Interviewer: The target is a bacterial cyclic nucleotide-binding domain-containing protein: MSELARIETVVFLQSVDVFSYCKAEEVLRIAAIAQERSVAAGEKIYSANEPAEAMFCVVRGSVKVEPGNGETKIVGPLATFGGVDILRSRLRTTSATAETDTLLLAIESDDLFDLLSNNIEIVKALFRHLIERFQHE

The starting nanobody, numbered sequentially, is: QVQLQESGGGLVQPGGSLRLSCAASGSTVSDLFMGWYRQAPGKQREPVAISFSDDNTFYAEPVKGRFTISRDNAQNKVYLQMNSLKPEDTAVYYCWLLDDETESLSWGQGTQVTVSS

Designer: All structures and outcomes here are computed predictions, not measurements.

Interviewer: The first candidate swaps D100V and L105V in the binder's CDR3. D100 touches the target's V84 and forms a salt bridge with its R88, while L105 rests against its I131 and Q135. What's the likely effect?

Designer: Likely a gain in binding, so this becomes the running best. V100 keeps V84 without the salt bridge, and V105 keeps Q135. The binder's F52 picks up V123, and its L98 picks up I131. Compact nonpolar side chains may settle better against these helices, though neither swap can be credited alone.

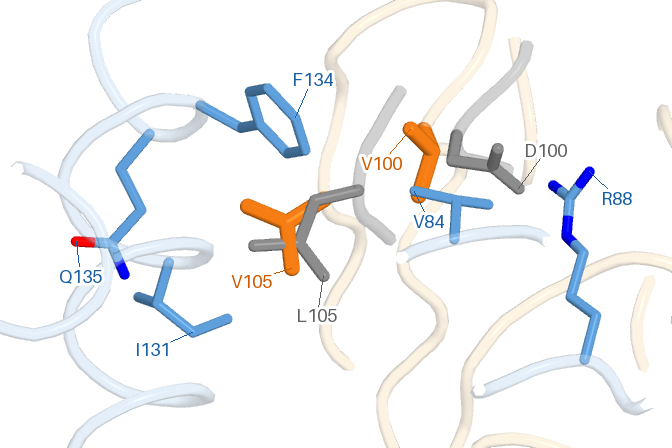
D100V and L105V near the target's V84, R88, I131 and Q135, with old side chains gray, new ones orange and target residues blue. Here and below, any dashes link polar atoms that lie close in one sampled model; a bond that most other predictions lack is treated as absent in the text.

Interviewer: Next come N56Y, V100I and S104M. In CDR2, N56 hydrogen-bonds to the target's S89 and L87 backbone, and touches F113. V100 meets V84, and S104 grazes F134. Does binding get worse or better?

Designer: Much worse, most likely. No reliable binding arrangement emerges. Tyrosine may disrupt N56's hydrogen bonds, but all three side chains grow, so any could cause crowding.

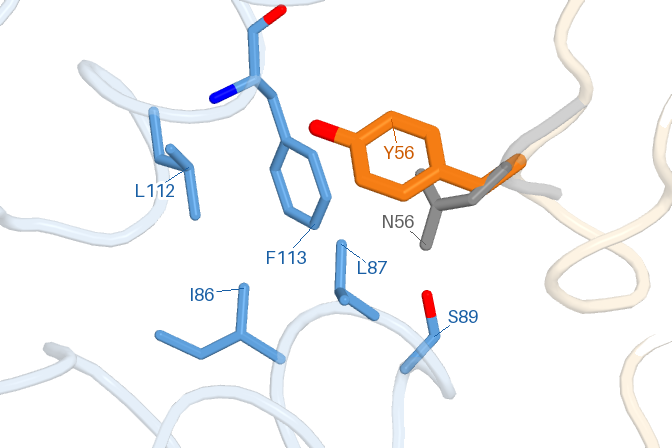
N56Y, overlaid on the earlier design's pose, near the target's L87, S89 and F113.

Interviewer: I'm worried N56F alone might wreck binding, given those bonds to L87 and S89. Should I be?

Designer: Yes, binding is predicted to worsen sharply, with no dependable placement on the target. A phenyl ring cannot replace the amide's hydrogen bonds and may be too bulky here.

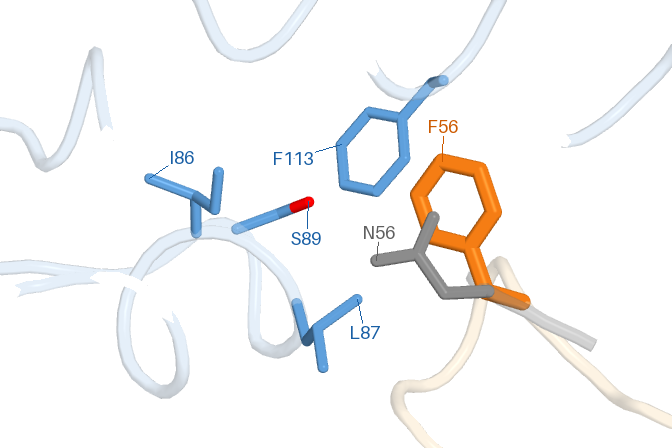
N56F beside the target's I86, L87, S89 and F113.

Interviewer: What should we expect from F52L, N56V and V105S? CDR2's F52 lies against the target's L87 and V123, N56 has the same bonds, and V105 touches Q135.

Designer: Likely a large loss in binding, and the nanobody's position is uncertain. Giving up a ring, an amide and a nonpolar side chain together may remove too much support.

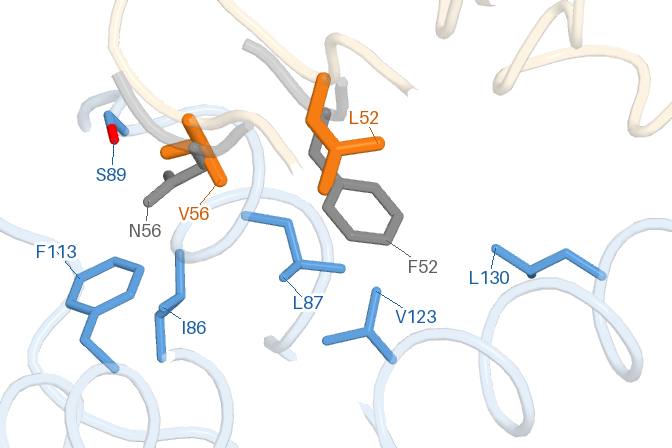
F52L and N56V, overlaid on the earlier design's pose, near the target's L87, S89 and V123.

Interviewer: CDR2's F58 sits against the target's L116 and V123, and CDR3's D99 brushes F134. Is binding worse or better with F58W and D99Y?

Designer: Far worse, most likely, with no convincing complex. Tryptophan may not fit the space phenylalanine fills, though D99Y could also be responsible.

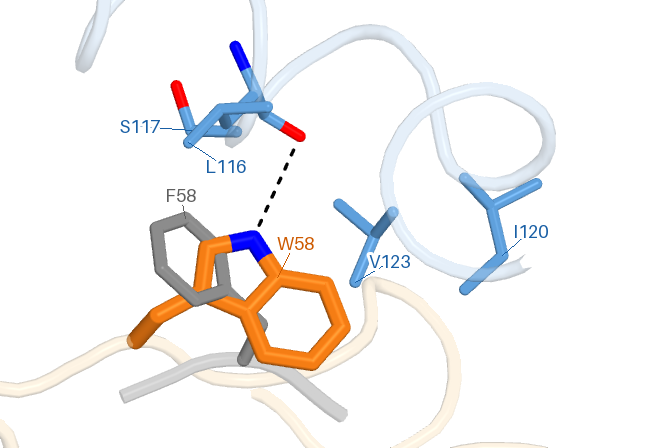
F58W beside the target's L116, I120 and V123.

Interviewer: Should I worry about S30P, F52P and V100I? CDR1's S30 only skims the target's R90, F52 contacts L87 and V123, and V100 contacts V84.

Designer: Yes, binding is predicted to fall steeply, and no trustworthy arrangement appears. Proline restricts the backbone and could reshape either loop, but I can't single out a swap.

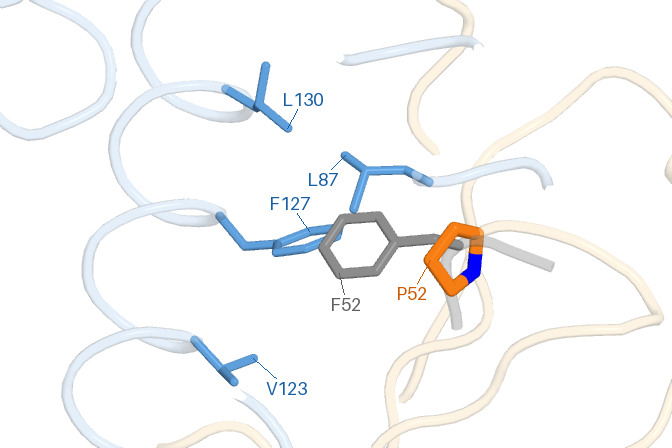
F52P near the target's L87, V123, F127 and L130.

Interviewer: What's the likely effect of N56L alone, replacing the amide that bonds to L87 and S89 and touches F113?

Designer: Likely a large loss in binding, again without a well-defined complex. Leucine is close to asparagine in size, which suggests this version of the loop depends on those hydrogen bonds. The first candidate remains the running best.

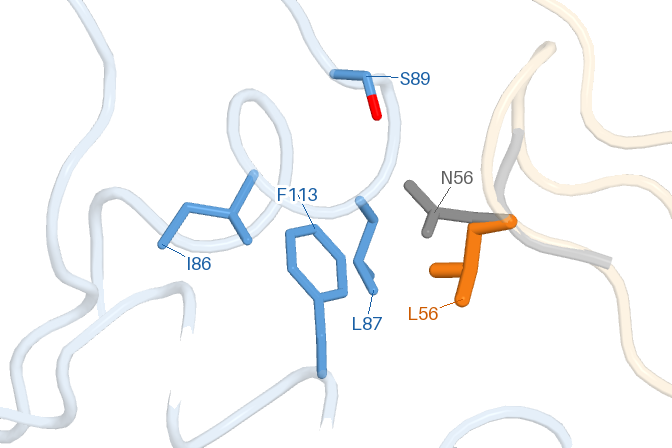
N56L, overlaid on the earlier design's pose, near the target's L87, S89 and F113.

Interviewer: Now take F52P, D55S and E101D. F52 meets the target's L87 and V123, CDR2's D55 grazes S89, and CDR3's E101 forms a salt bridge with R88. Worse or better?

Designer: Better binding, most likely, and all three carry forward. P52 touches L87 and F127, S55 still grazes S89, and D101 keeps the salt bridge. The binder's F33 shifts from L130 to F127, Y37 leaves F127, S53 loses its bond to the L87 backbone, and W107 gains a hydrogen bond to Q135.

The smaller proline may let the binder reseat around F127. It also appeared in a losing candidate, so the accompanying swaps evidently matter.

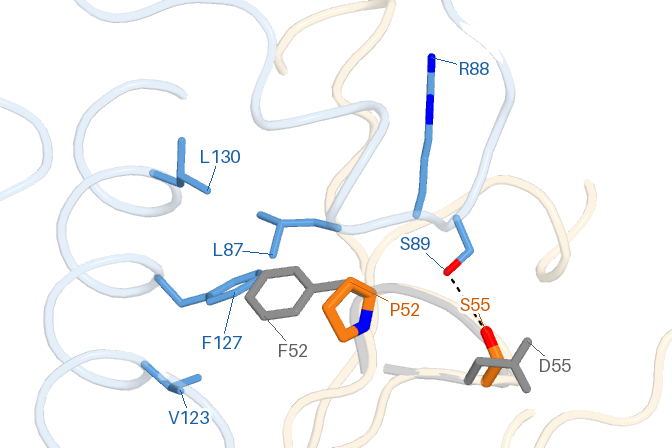
F52P and D55S near the target's L87, S89, V123 and F127.

Interviewer: Could D101W and S104I wreck binding? D101 pairs with the target's R88, while S104 hardly reaches F134.

Designer: Yes, binding is predicted to worsen greatly. W101 moves to T93, and I104 touches H136. V105 gains contact with Q135, but the salt bridge to R88 goes, as do the binder's D31 bridge to R90 and W107 bond to Q135. The new packing seems a poor trade for those polar links.

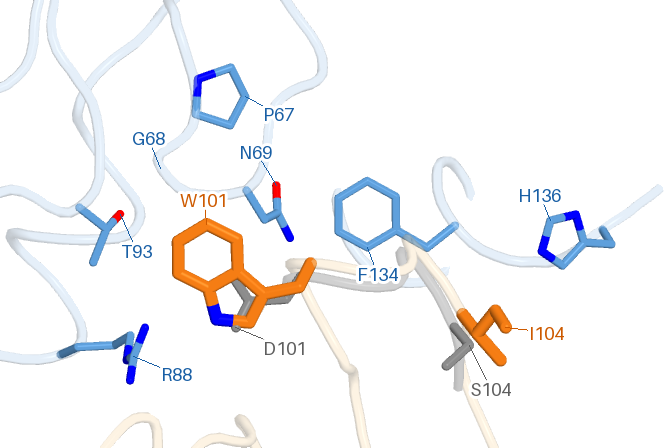
D101W and S104I near the target's R88, T93, F134 and H136.

Interviewer: N56L returns on the current running best, where N56 still bonds to L87 and S89 and touches F113. What's the likely effect?

Designer: Likely a gain in binding, making this the new running best. L56 gives up the hydrogen bonds and keeps F113, a natural partner for a nonpolar side chain. The same swap fared badly before F52P, D55S and E101D. Perhaps the altered CDR2 no longer needs the amide to hold it in place.

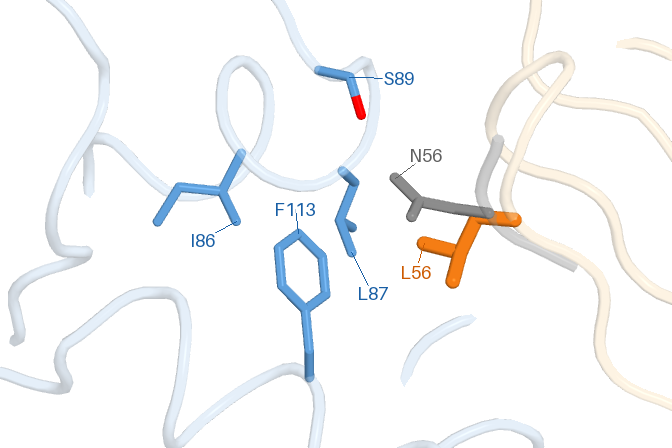
N56L beside the target's I86, L87, S89 and F113.

Interviewer: Do D31G, I50V and S55P make binding worse or better? CDR1's D31 bridges to the target's R90, CDR2's I50 leans on F127, and S55 brushes S89.

Designer: Much worse, most likely. The prediction can't place the nanobody with any certainty. Losing the charge, trimming the contact with F127 and stiffening CDR2 could each contribute.

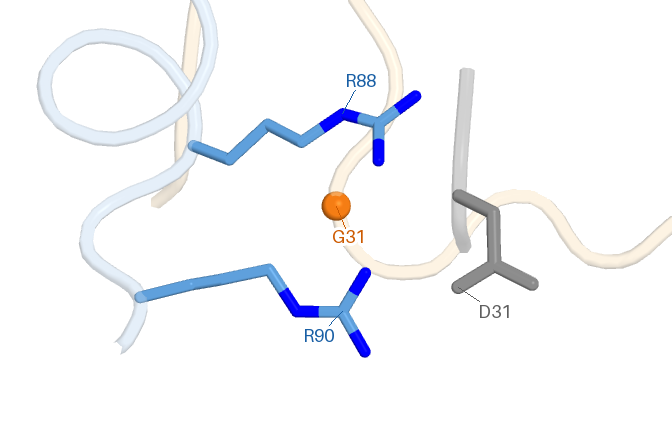
D31G near the target's R88 and R90.

Interviewer: Should F58I, Y59F and D101F concern me? F58 covers the target's L116 and V123, neighboring Y59 skims I120, and D101 pairs with R88.

Designer: Yes, binding is predicted to drop heavily, with no credible complex. Isoleucine may cover that patch less well than a flat ring, and phenylalanine can't form a salt bridge. Their separate effects are unknown.

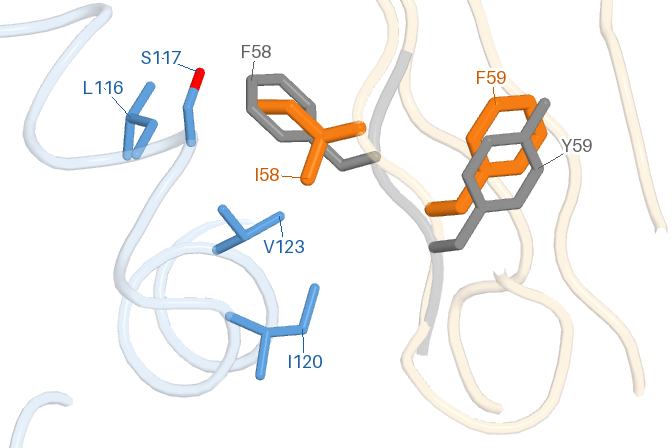
F58I and Y59F near the target's L116, I120 and V123.

Interviewer: What's the likely effect of L56I, V100E and D101E? L56 touches the target's F113, V100 now lies against both V84 and R88, and D101 bridges to R88.

Designer: Likely a large loss in binding, and the placement is unreliable. Glutamate at 100 would put charge against nonpolar V84, which fits the earlier gain when aspartate was replaced. The changed branching at 56 or the longer acid at 101 could matter too.

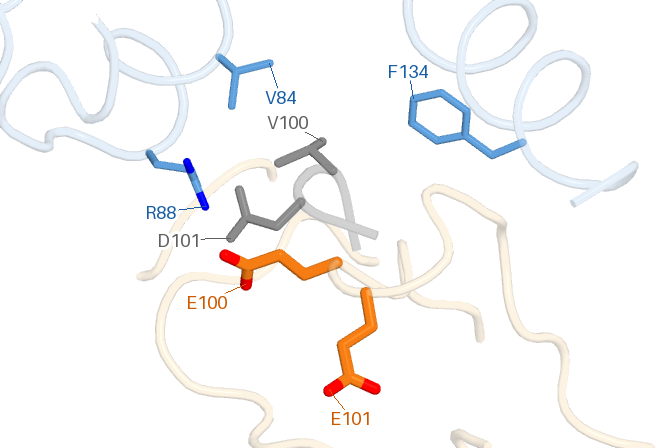
V100E and D101E, overlaid on the earlier design's pose, near the target's V84, R88 and F134.

Interviewer: Next are L32N, M34V and L98I. CDR1's L32 and M34 have no lasting contact with the target, while CDR3's L98 meets its L130, I131 and F134. Is binding worse or better?

Designer: Better, most likely, so this becomes the running best. I98 keeps the same partners, and N32 and V34 still make no consistent contact. The binder's D31 gains a backbone hydrogen bond to R88 and F33 reaches V84, while D101 loses its salt bridge. The CDR1 swaps may reposition their neighbors, though the contacts don't reveal which swap helps.

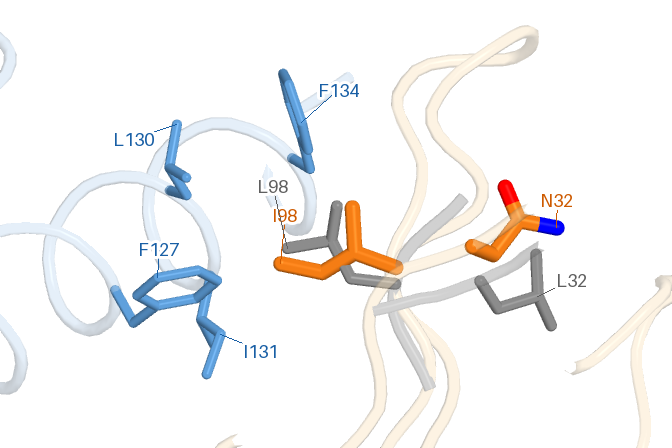
L98I and L32N, shown with the target's F127, L130, I131 and F134.

Interviewer: I'm worried about F58Y and V100T, with F58 on the target's L116 and V123, and V100 on V84 and R88. Should I be?

Designer: Yes, binding is predicted to be far worse. Y58 keeps both partners, and T100 keeps V84 and hydrogen-bonds to R88, so the contacts don't explain the drop. Possibly the added hydroxyls are costly to bury beside nonpolar residues.

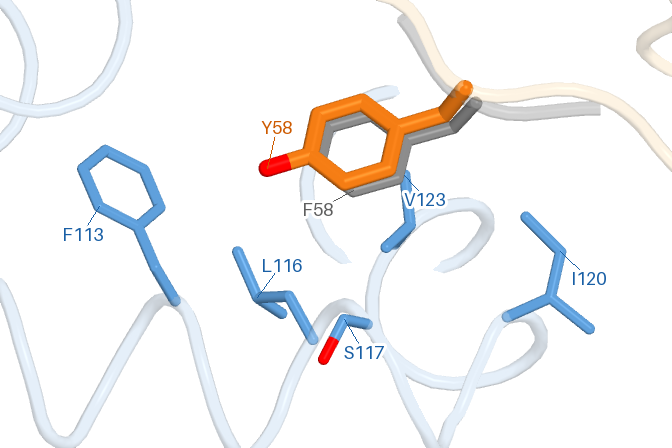
F58Y near the target's F113, L116 and V123.

Interviewer: Which design comes out best overall?

Designer: The one carrying L32N, M34V, F52P, D55S, N56L, L98I, D100V, E101D and L105V. Its predicted binding is far better than the start's, and its interface is modelled with confidence.

Its sequence is: QVQLQESGGGLVQPGGSLRLSCAASGSTVSDNFVGWYRQAPGKQREPVAISPSDSLTFYAEPVKGRFTISRDNAQNKVYLQMNSLKPEDTAVYYCWLIDVDTESVSWGQGTQVTVSS

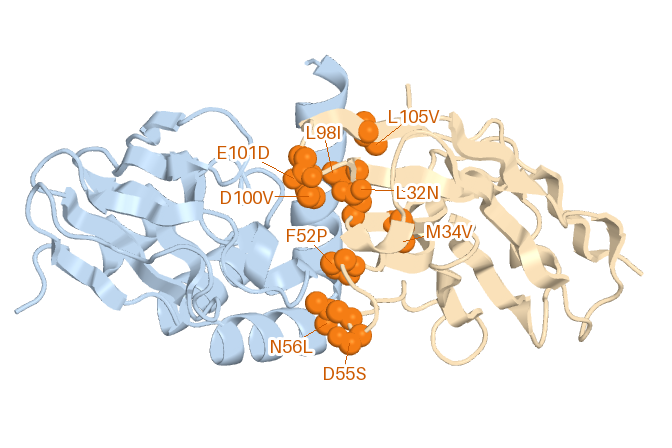
The final complex, with the target pale blue, the binder pale orange and side chains that differ from the start as orange spheres.

Interviewer: What does this target want from a binder?

Designer: The predictions favor broad nonpolar coverage of its helices. The binder's F33, I50, P52 and W96 gather around the target's F127. I98, V105 and the framework's Y37 and W107 cover I131, with I98 also reaching L130 and F134. F58 suits L116 and V123, and a compact V100 suits V84. Leucine at 56 is favored against F113, but only after the changes at 52, 55 and 101.

Acidic side chains fit the charged edges, where the binder's D31 pairs with R90 and E103 with K73, while the CDR1 backbone bonds to R88 and R90.

The predictions argue against aromatics at 56, at least in the original loop. More tentatively, since these swaps came in groups, they disfavor replacing F58, removing D31's charge, making 100 larger or polar, and putting an aromatic at 101.